# A minibinder against small ribosomal subunit protein uS15

The target was small ribosomal subunit protein uS15.

Target sequence: MARMHTRKKGKSGSRRPIARIPPSWVQYSKDDISGLVLKFANEGKNPAQIGQILRDEYGIPSTKVIAGKTVSQILKDASQLGKFPPDLISLIKSAVNLRKHLKENPRDLSNKRELSNTESKIRRLVRYYHEVKKLPRDWYYEPEKAALLVK

Starting binder sequence: GGEEELEFFEFLMKIMKEEAEELGISEEDLEEGLQIFKTAYEENGATIEELLDIYDEILEIFKEKANQ

All structures and outcomes were computed rather than measured, each effect coming from a comparison of predicted complexes.

## Trial 1: L52→W

Binder L52, in helix 3, lay against target K121. The replacement L52→W greatly reduced predicted binding, and the starting design remained the running best. The variant could not be placed reliably on the target, so its contacts were unknown. The broad indole ring was probably too large for the space that leucine occupied.

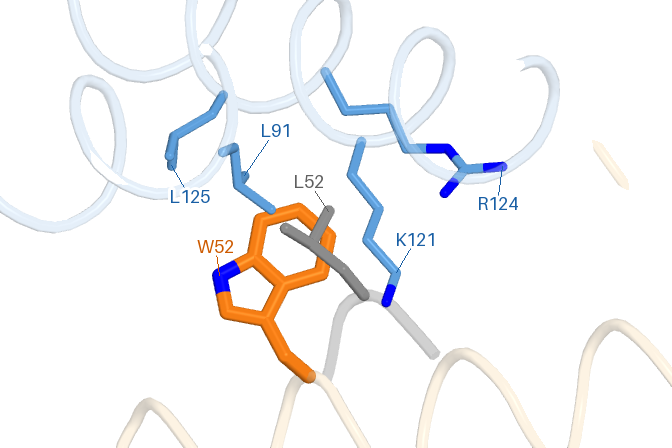
Binder L52→W, with the old side chain gray, the new one orange, and target L91, K121, R124 and L125 blue. Each close-up shows one of several predicted models, with close polar atoms joined by dashes; a bond that most other predictions lack is treated as absent in the text.

## Trial 2: Y55→F and L59→P

In binder helix 3, Y55 rested on target R124, which L59 only grazed. With Y55→F and L59→P, the design was expected to be a much weaker binder and was dropped. No dependable binding arrangement emerged. Proline lacks a backbone amide hydrogen and may have disrupted the helix, although the missing tyrosine hydroxyl could also have mattered.

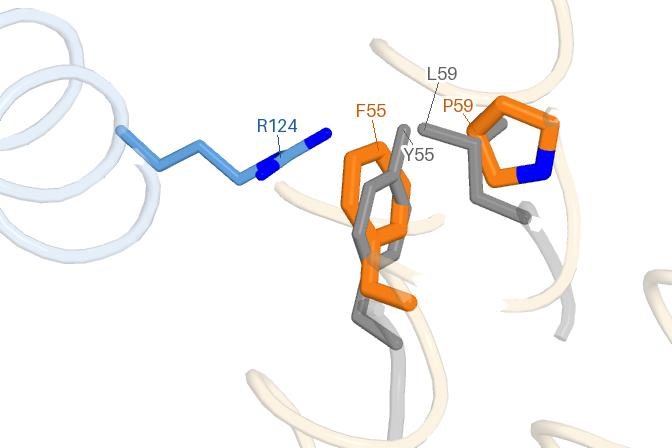
Binder Y55→F and L59→P with target R124.

## Trial 3: L52→I

L52→I exchanged the binder leucine lying against target K121 for its isomer. Predicted binding was reduced, and leucine stayed. The binder's placement was again uncertain. Isoleucine branches closer to the backbone, so this result and the tryptophan result together suggested a site sensitive to shape as well as size.

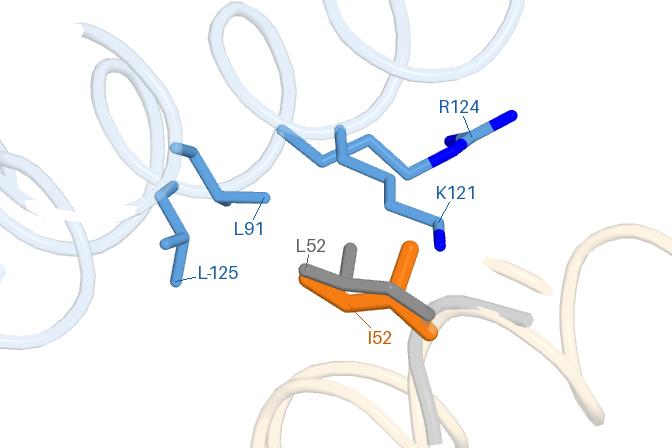
Binder L52→I with target L91, K121, R124 and L125.

## Trial 4: K14→R

Binder K14, in helix 1, formed a salt bridge with target E131. K14→R improved predicted binding, and this variant became the running best. Arginine kept the same partner. Its flat guanidinium group may have met the carboxylate with better reach or hydrogen-bond geometry than lysine's amine did.

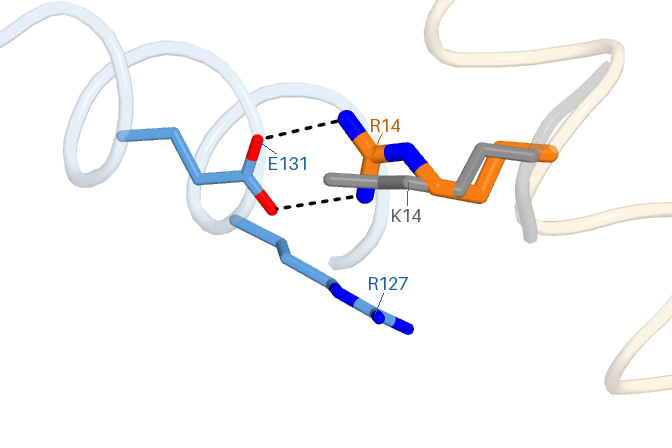
Binder K14→R with target R127 and E131.

## Trial 5: E4→A and I15→H

E4→A and I15→H altered binder helix 1, where E4 paired with target K134 and I15 lay against target R124. Predicted binding fell sharply, and neither was kept. The modelled complex was too uncertain to interpret. Removing a charged partner and putting a polar ring at a packing position were both plausible causes.

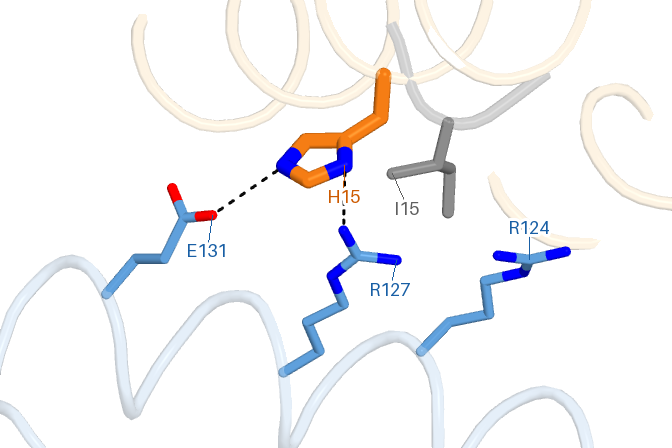
Binder I15→H with target R124, R127 and E131.

## Trial 6: K38→R and E49→L

Neither binder K38, in helix 2, nor E49, in helix 3, touched the target consistently. The design carrying K38→R and E49→L was expected to be a stronger binder and took over as the running best.

Binder L49 now packed against target D87 and L91, while binder R38 still had no regular partner. Leucine plausibly added nonpolar contact while removing a negative charge near an aspartate, but the two replacements were not tested separately.

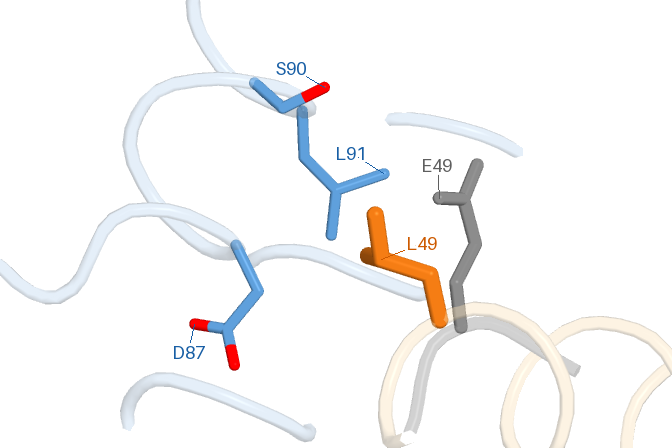
Binder E49→L with target D87, S90 and L91.

## Trial 7: I48→V and D56→E

In binder helix 3, I48 brushed target D87, L125 and Y129. Binder D56 lay against target K121 and formed salt bridges with it and with R124. Together, I48→V and D56→E reduced predicted binding and were discarded.

Binder V48 settled against target D87. Binder E56 gained a hydrogen bond to target S120 and kept the bridge to R124, but touched K121 without bridging to it. Elsewhere, binder E7 lost a hydrogen bond to target Y128. The new contacts apparently did not offset the losses, though neither replacement could be singled out.

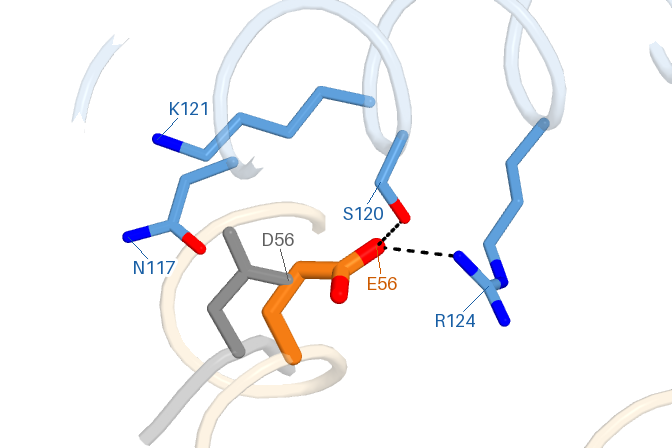
Binder D56→E with target N117, S120, K121 and R124.

## Trial 8: F8→H and E18→R

In binder helix 1, F8 rested on target L125 and Y128, and E18 formed a salt bridge with target R127. F8→H with E18→R was expected to give a weaker binder, so the running best stood.

The binder sat differently on the target. Its H8 touched and hydrogen-bonded to target Y128 but no longer reached L125, and binder R18 had no lasting partner. Lost nonpolar packing and a charge reversal near a target arginine could each have contributed.

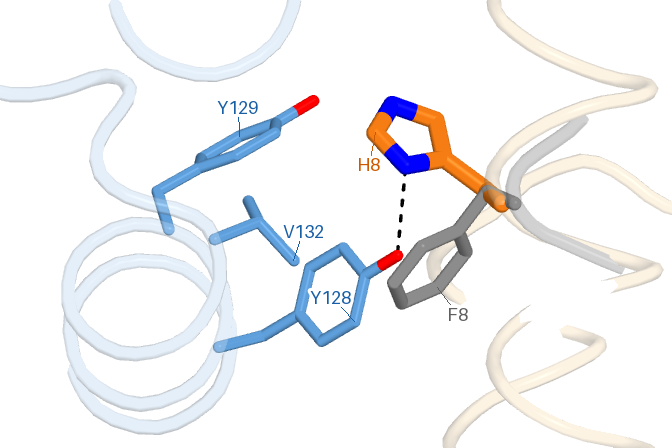
Binder F8→H with target Y128, Y129 and V132, the old binder superimposed on the new pose.

## Trial 9: I15→L and D56→S

Binder I15 packed against target R124, while binder D56 bridged target K121 and R124. The replacements were I15→L and D56→S. Predicted binding was improved, and both passed into the running best.

Binder L15 still lay on target R124, whereas binder S56 only skimmed target K121 and R124. The hydrogen bond from binder E7 to target Y128 also disappeared. These contacts did not explain the gain. They did suggest that the salt bridges at position 56 were dispensable here, which cast doubt on lost polar contacts as the explanation for trial 7.

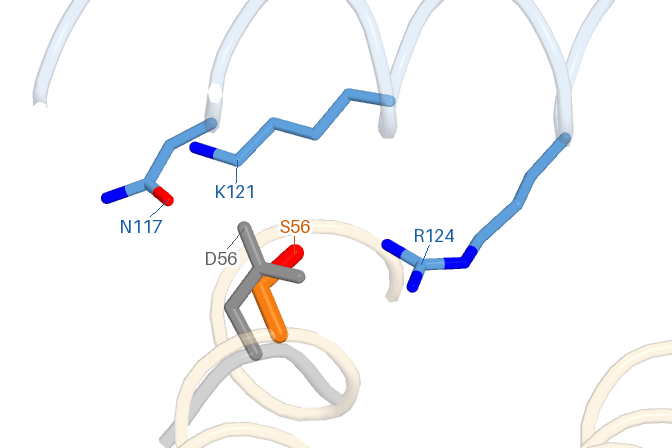
Binder D56→S with target N117, K121 and R124.

## Trial 10: E3→A and F8→H

E3→A and F8→H were combined in binder helix 1, where E3 had no regular target partner and F8 covered target L125 and Y128. A large reduction in predicted binding followed, and both were set aside.

Binder A3 remained uninvolved, and binder H8 held only target Y128. New contacts elsewhere, a hydrogen bond from binder E7 to target Y128 and packing of binder I48 against target L125, evidently did not compensate.

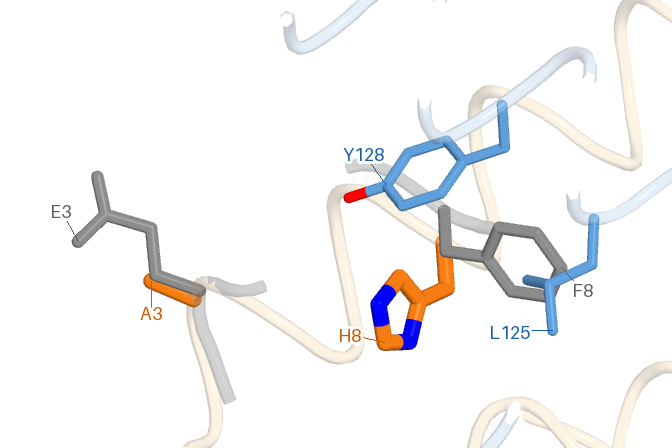
Binder F8→H and E3→A with target L125 and Y128.

## Trial 11: F8→H and E21→G

F8→H changed the binder ring lying on target L125 and Y128, and E21→G changed a helix 1 residue without persistent target contact. The pair was expected to make a far weaker binder and was not retained.

Binder H8 lost target L125, binder G21 engaged nothing, and binder L15 gained contact with target R127. Either poorer packing at position 8 or glycine's tendency to loosen helices could have been responsible.

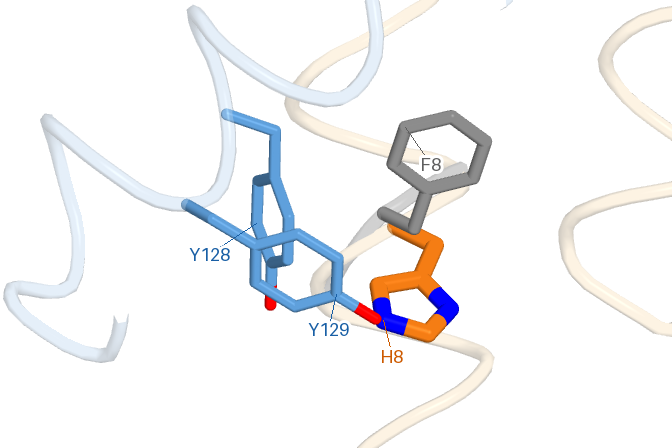
Binder F8→H with target Y128 and Y129, the old binder overlaid on the new pose.

## Trial 12: E60→D

Binder E60, in helix 3, formed a salt bridge with target R113. E60→D left predicted binding essentially unchanged, and the running best kept glutamate. The shorter aspartate made the same bridge, suggesting that this pairing tolerated either length of acidic side chain.

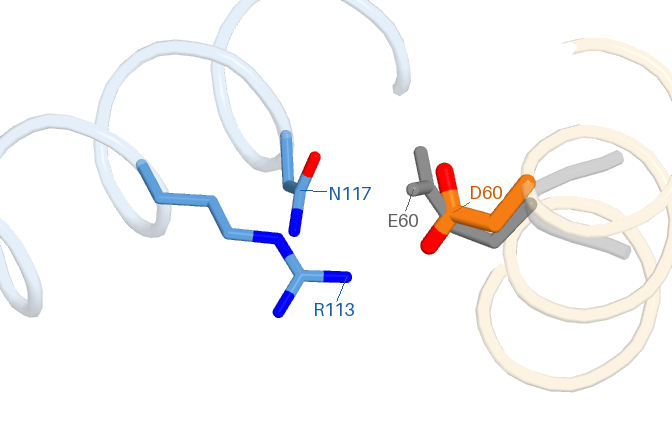
Binder E60→D with target R113 and N117.

## Trial 13: T47→N

T47→N replaced a binder loop residue that had no sustained contact with the target. Predicted binding was about the same, and threonine stayed. Asparagine likewise found no partner, as might be expected of a polar exchange outside the contact surface.

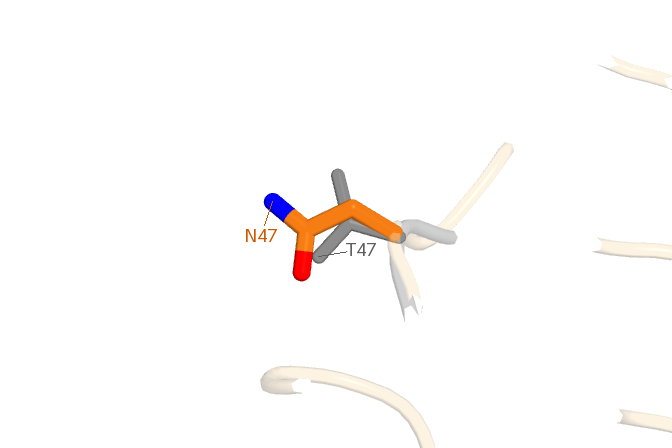
Binder T47→N, with no target residue near enough to draw.

## Trial 14: F8→H

F8→H was made alone, at the binder position that rested on target L125 and Y128. Predicted binding was greatly reduced, so phenylalanine was retained.

Histidine kept target Y128 but lost L125, while binder L15 picked up target R127. This trial showed that F8→H sufficed for a large predicted loss. The smaller, more polar imidazole probably could not cover the leucine and tyrosine surface as the phenyl ring had.

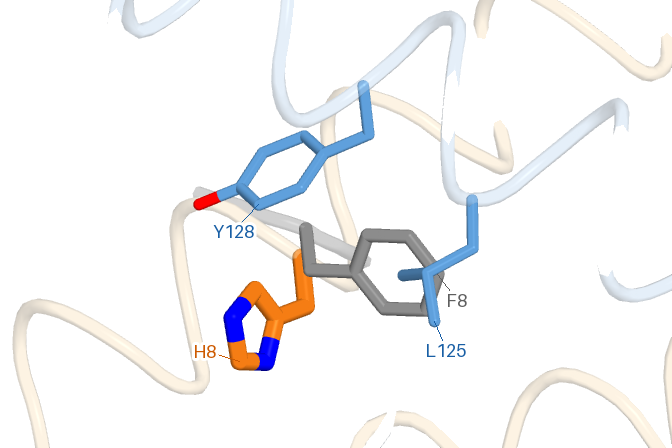
Binder F8→H with target L125 and Y128.

## Trial 15: E21→G

Binder E21, in helix 1, had no regular partner on the target. With E21→G alone, predicted binding hardly moved, and the replacement was not adopted. Glycine made no steady contact either, and binder I48 lost its packing against target D87. The result pointed to F8→H as the main cause of the loss in trial 11.

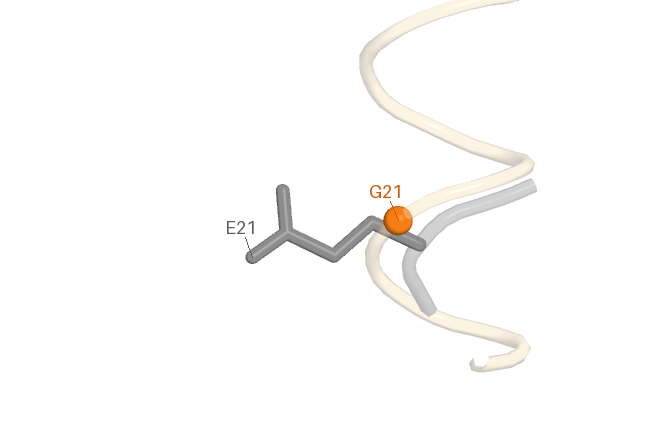
Binder E21→G, with no target residue close enough to show.

## Trial 16: F8→H and I36→M

Binder F8 lay on target L125 and Y128, while I36, in binder helix 2, did not consistently meet the target. F8→H with I36→M reduced predicted binding, leaving the running best in place.

Binder M36 remained uninvolved, and binder H8 lost target L125 but touched and hydrogen-bonded to Y128. Binder L15 and I48 gained packing against target R127 and L125, respectively. The histidine hydrogen bond, also present in trial 8, may have softened the loss, although both trials included a second replacement.

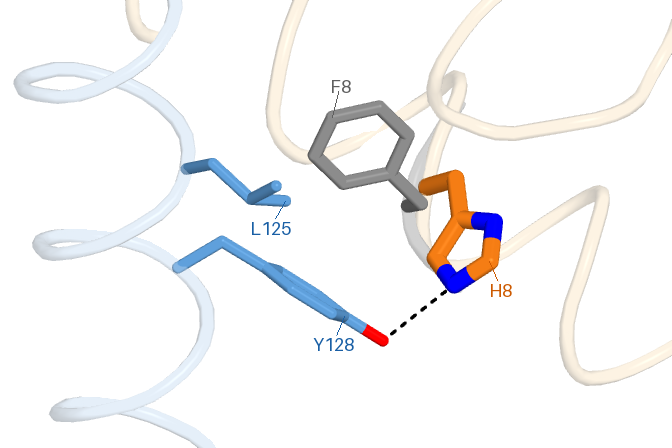
Binder F8→H beside target L125 and Y128.

## Trial 17: F8→H and T47→N

F8→H, at the binder's contact with target L125 and Y128, was joined by T47→N at the uninvolved loop position. This design was expected to be a much weaker binder and was rejected.

Binder H8 touched only target Y128, and binder N47 found no partner. Binder E7 gained a hydrogen bond to target Y128, and binder L15 and I48 reached target R127 and L125, respectively. Once more, contacts elsewhere seemed unable to substitute for the phenyl ring.

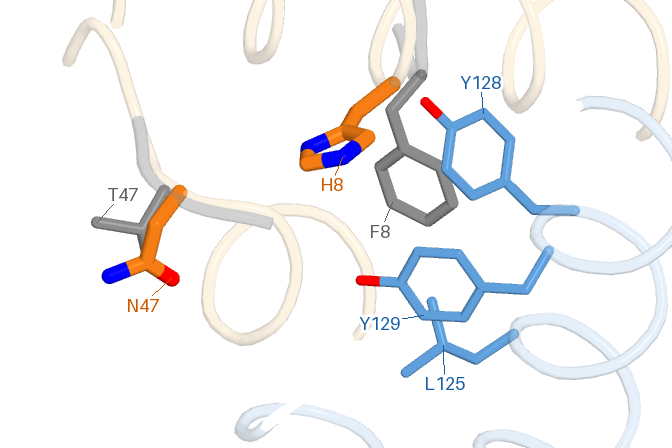
Binder F8→H and T47→N with target L125, Y128 and Y129.

## Trial 18: N67→A

Binder N67, near the end of helix 3, made no lasting target contact. After N67→A, predicted binding was effectively unchanged, and the running best stood. Alanine also stayed off the interface, which probably explained the tolerance.

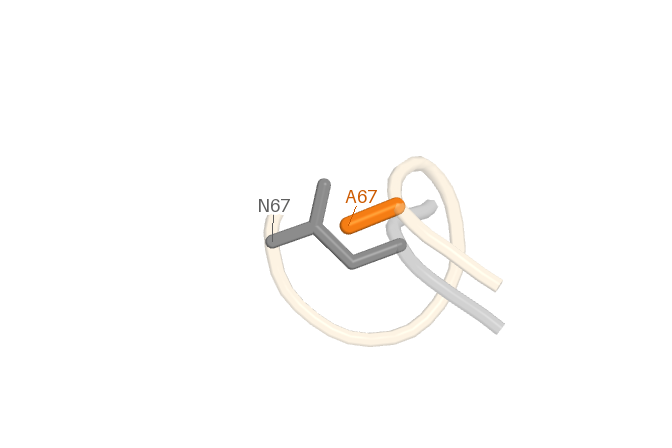
Binder N67→A, with no target residue within drawing range.

## Trial 19: L34→Q

L34→Q put a polar side chain in binder helix 2, where leucine had no regular target contact. The variant was expected to bind about as well as the running best and was not carried forward. Glutamine did not engage the target either, suggesting that this position contributed little to recognition.

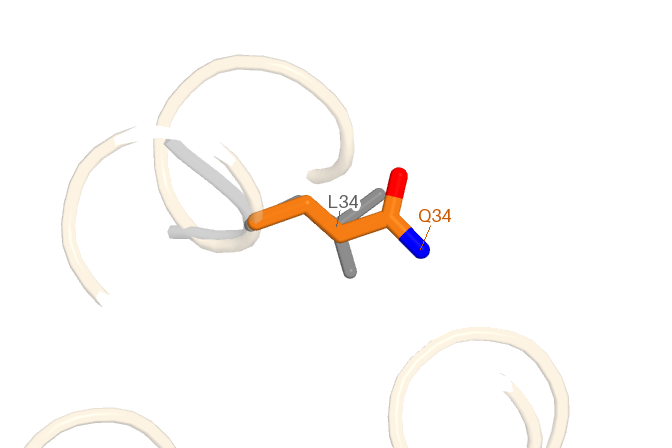
Binder L34→Q, with no target residue nearby to display.

## The best design

The design from trial 9 was the best overall. It carried K14→R, I15→L, K38→R, E49→L and D56→S, and its predicted binding was greatly improved over the start, with a confidently modelled interface.

Final binder sequence: GGEEELEFFEFLMRLMKEEAEELGISEEDLEEGLQIFRTAYEENGATILELLDIYSEILEIFKEKANQ

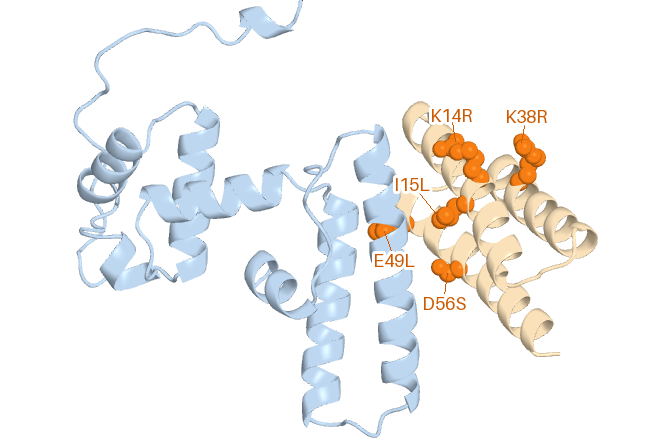
The whole final complex, with the target pale blue, the binder pale orange and the side chains that differ from the start as orange spheres.

## What the predictions favored

The predictions favored closely fitted nonpolar side chains on binder helices 1 and 3. The clearest case was F8 on target L125 and Y128, with binder F11 alongside on target R127, Y128 and E131. Binder L52 fitted against target K121 and L125, binder L15 and Y55 against target R124, and binder I48 against target D87. Binder L49 covered target D87 and L91, though its benefit, like those of binder L15, R38 and S56, was never isolated.

Complementary charges accompanied this packing. Acidic binder residues E4, E18, E19, D53 and E60 met target K134, R127, R124, K121 and R113, respectively, and arginine was preferred to lysine at binder position 14, opposite target E131. Binder position 60 accepted either acid, and position 56 did not need one when L15 was present.

The predictions argued against histidine at binder position 8 and tryptophan or isoleucine at 52. On the less certain evidence of paired replacements, they also argued against proline within helix 3, histidine at 15, and removing or reversing the charges at 4 and 18.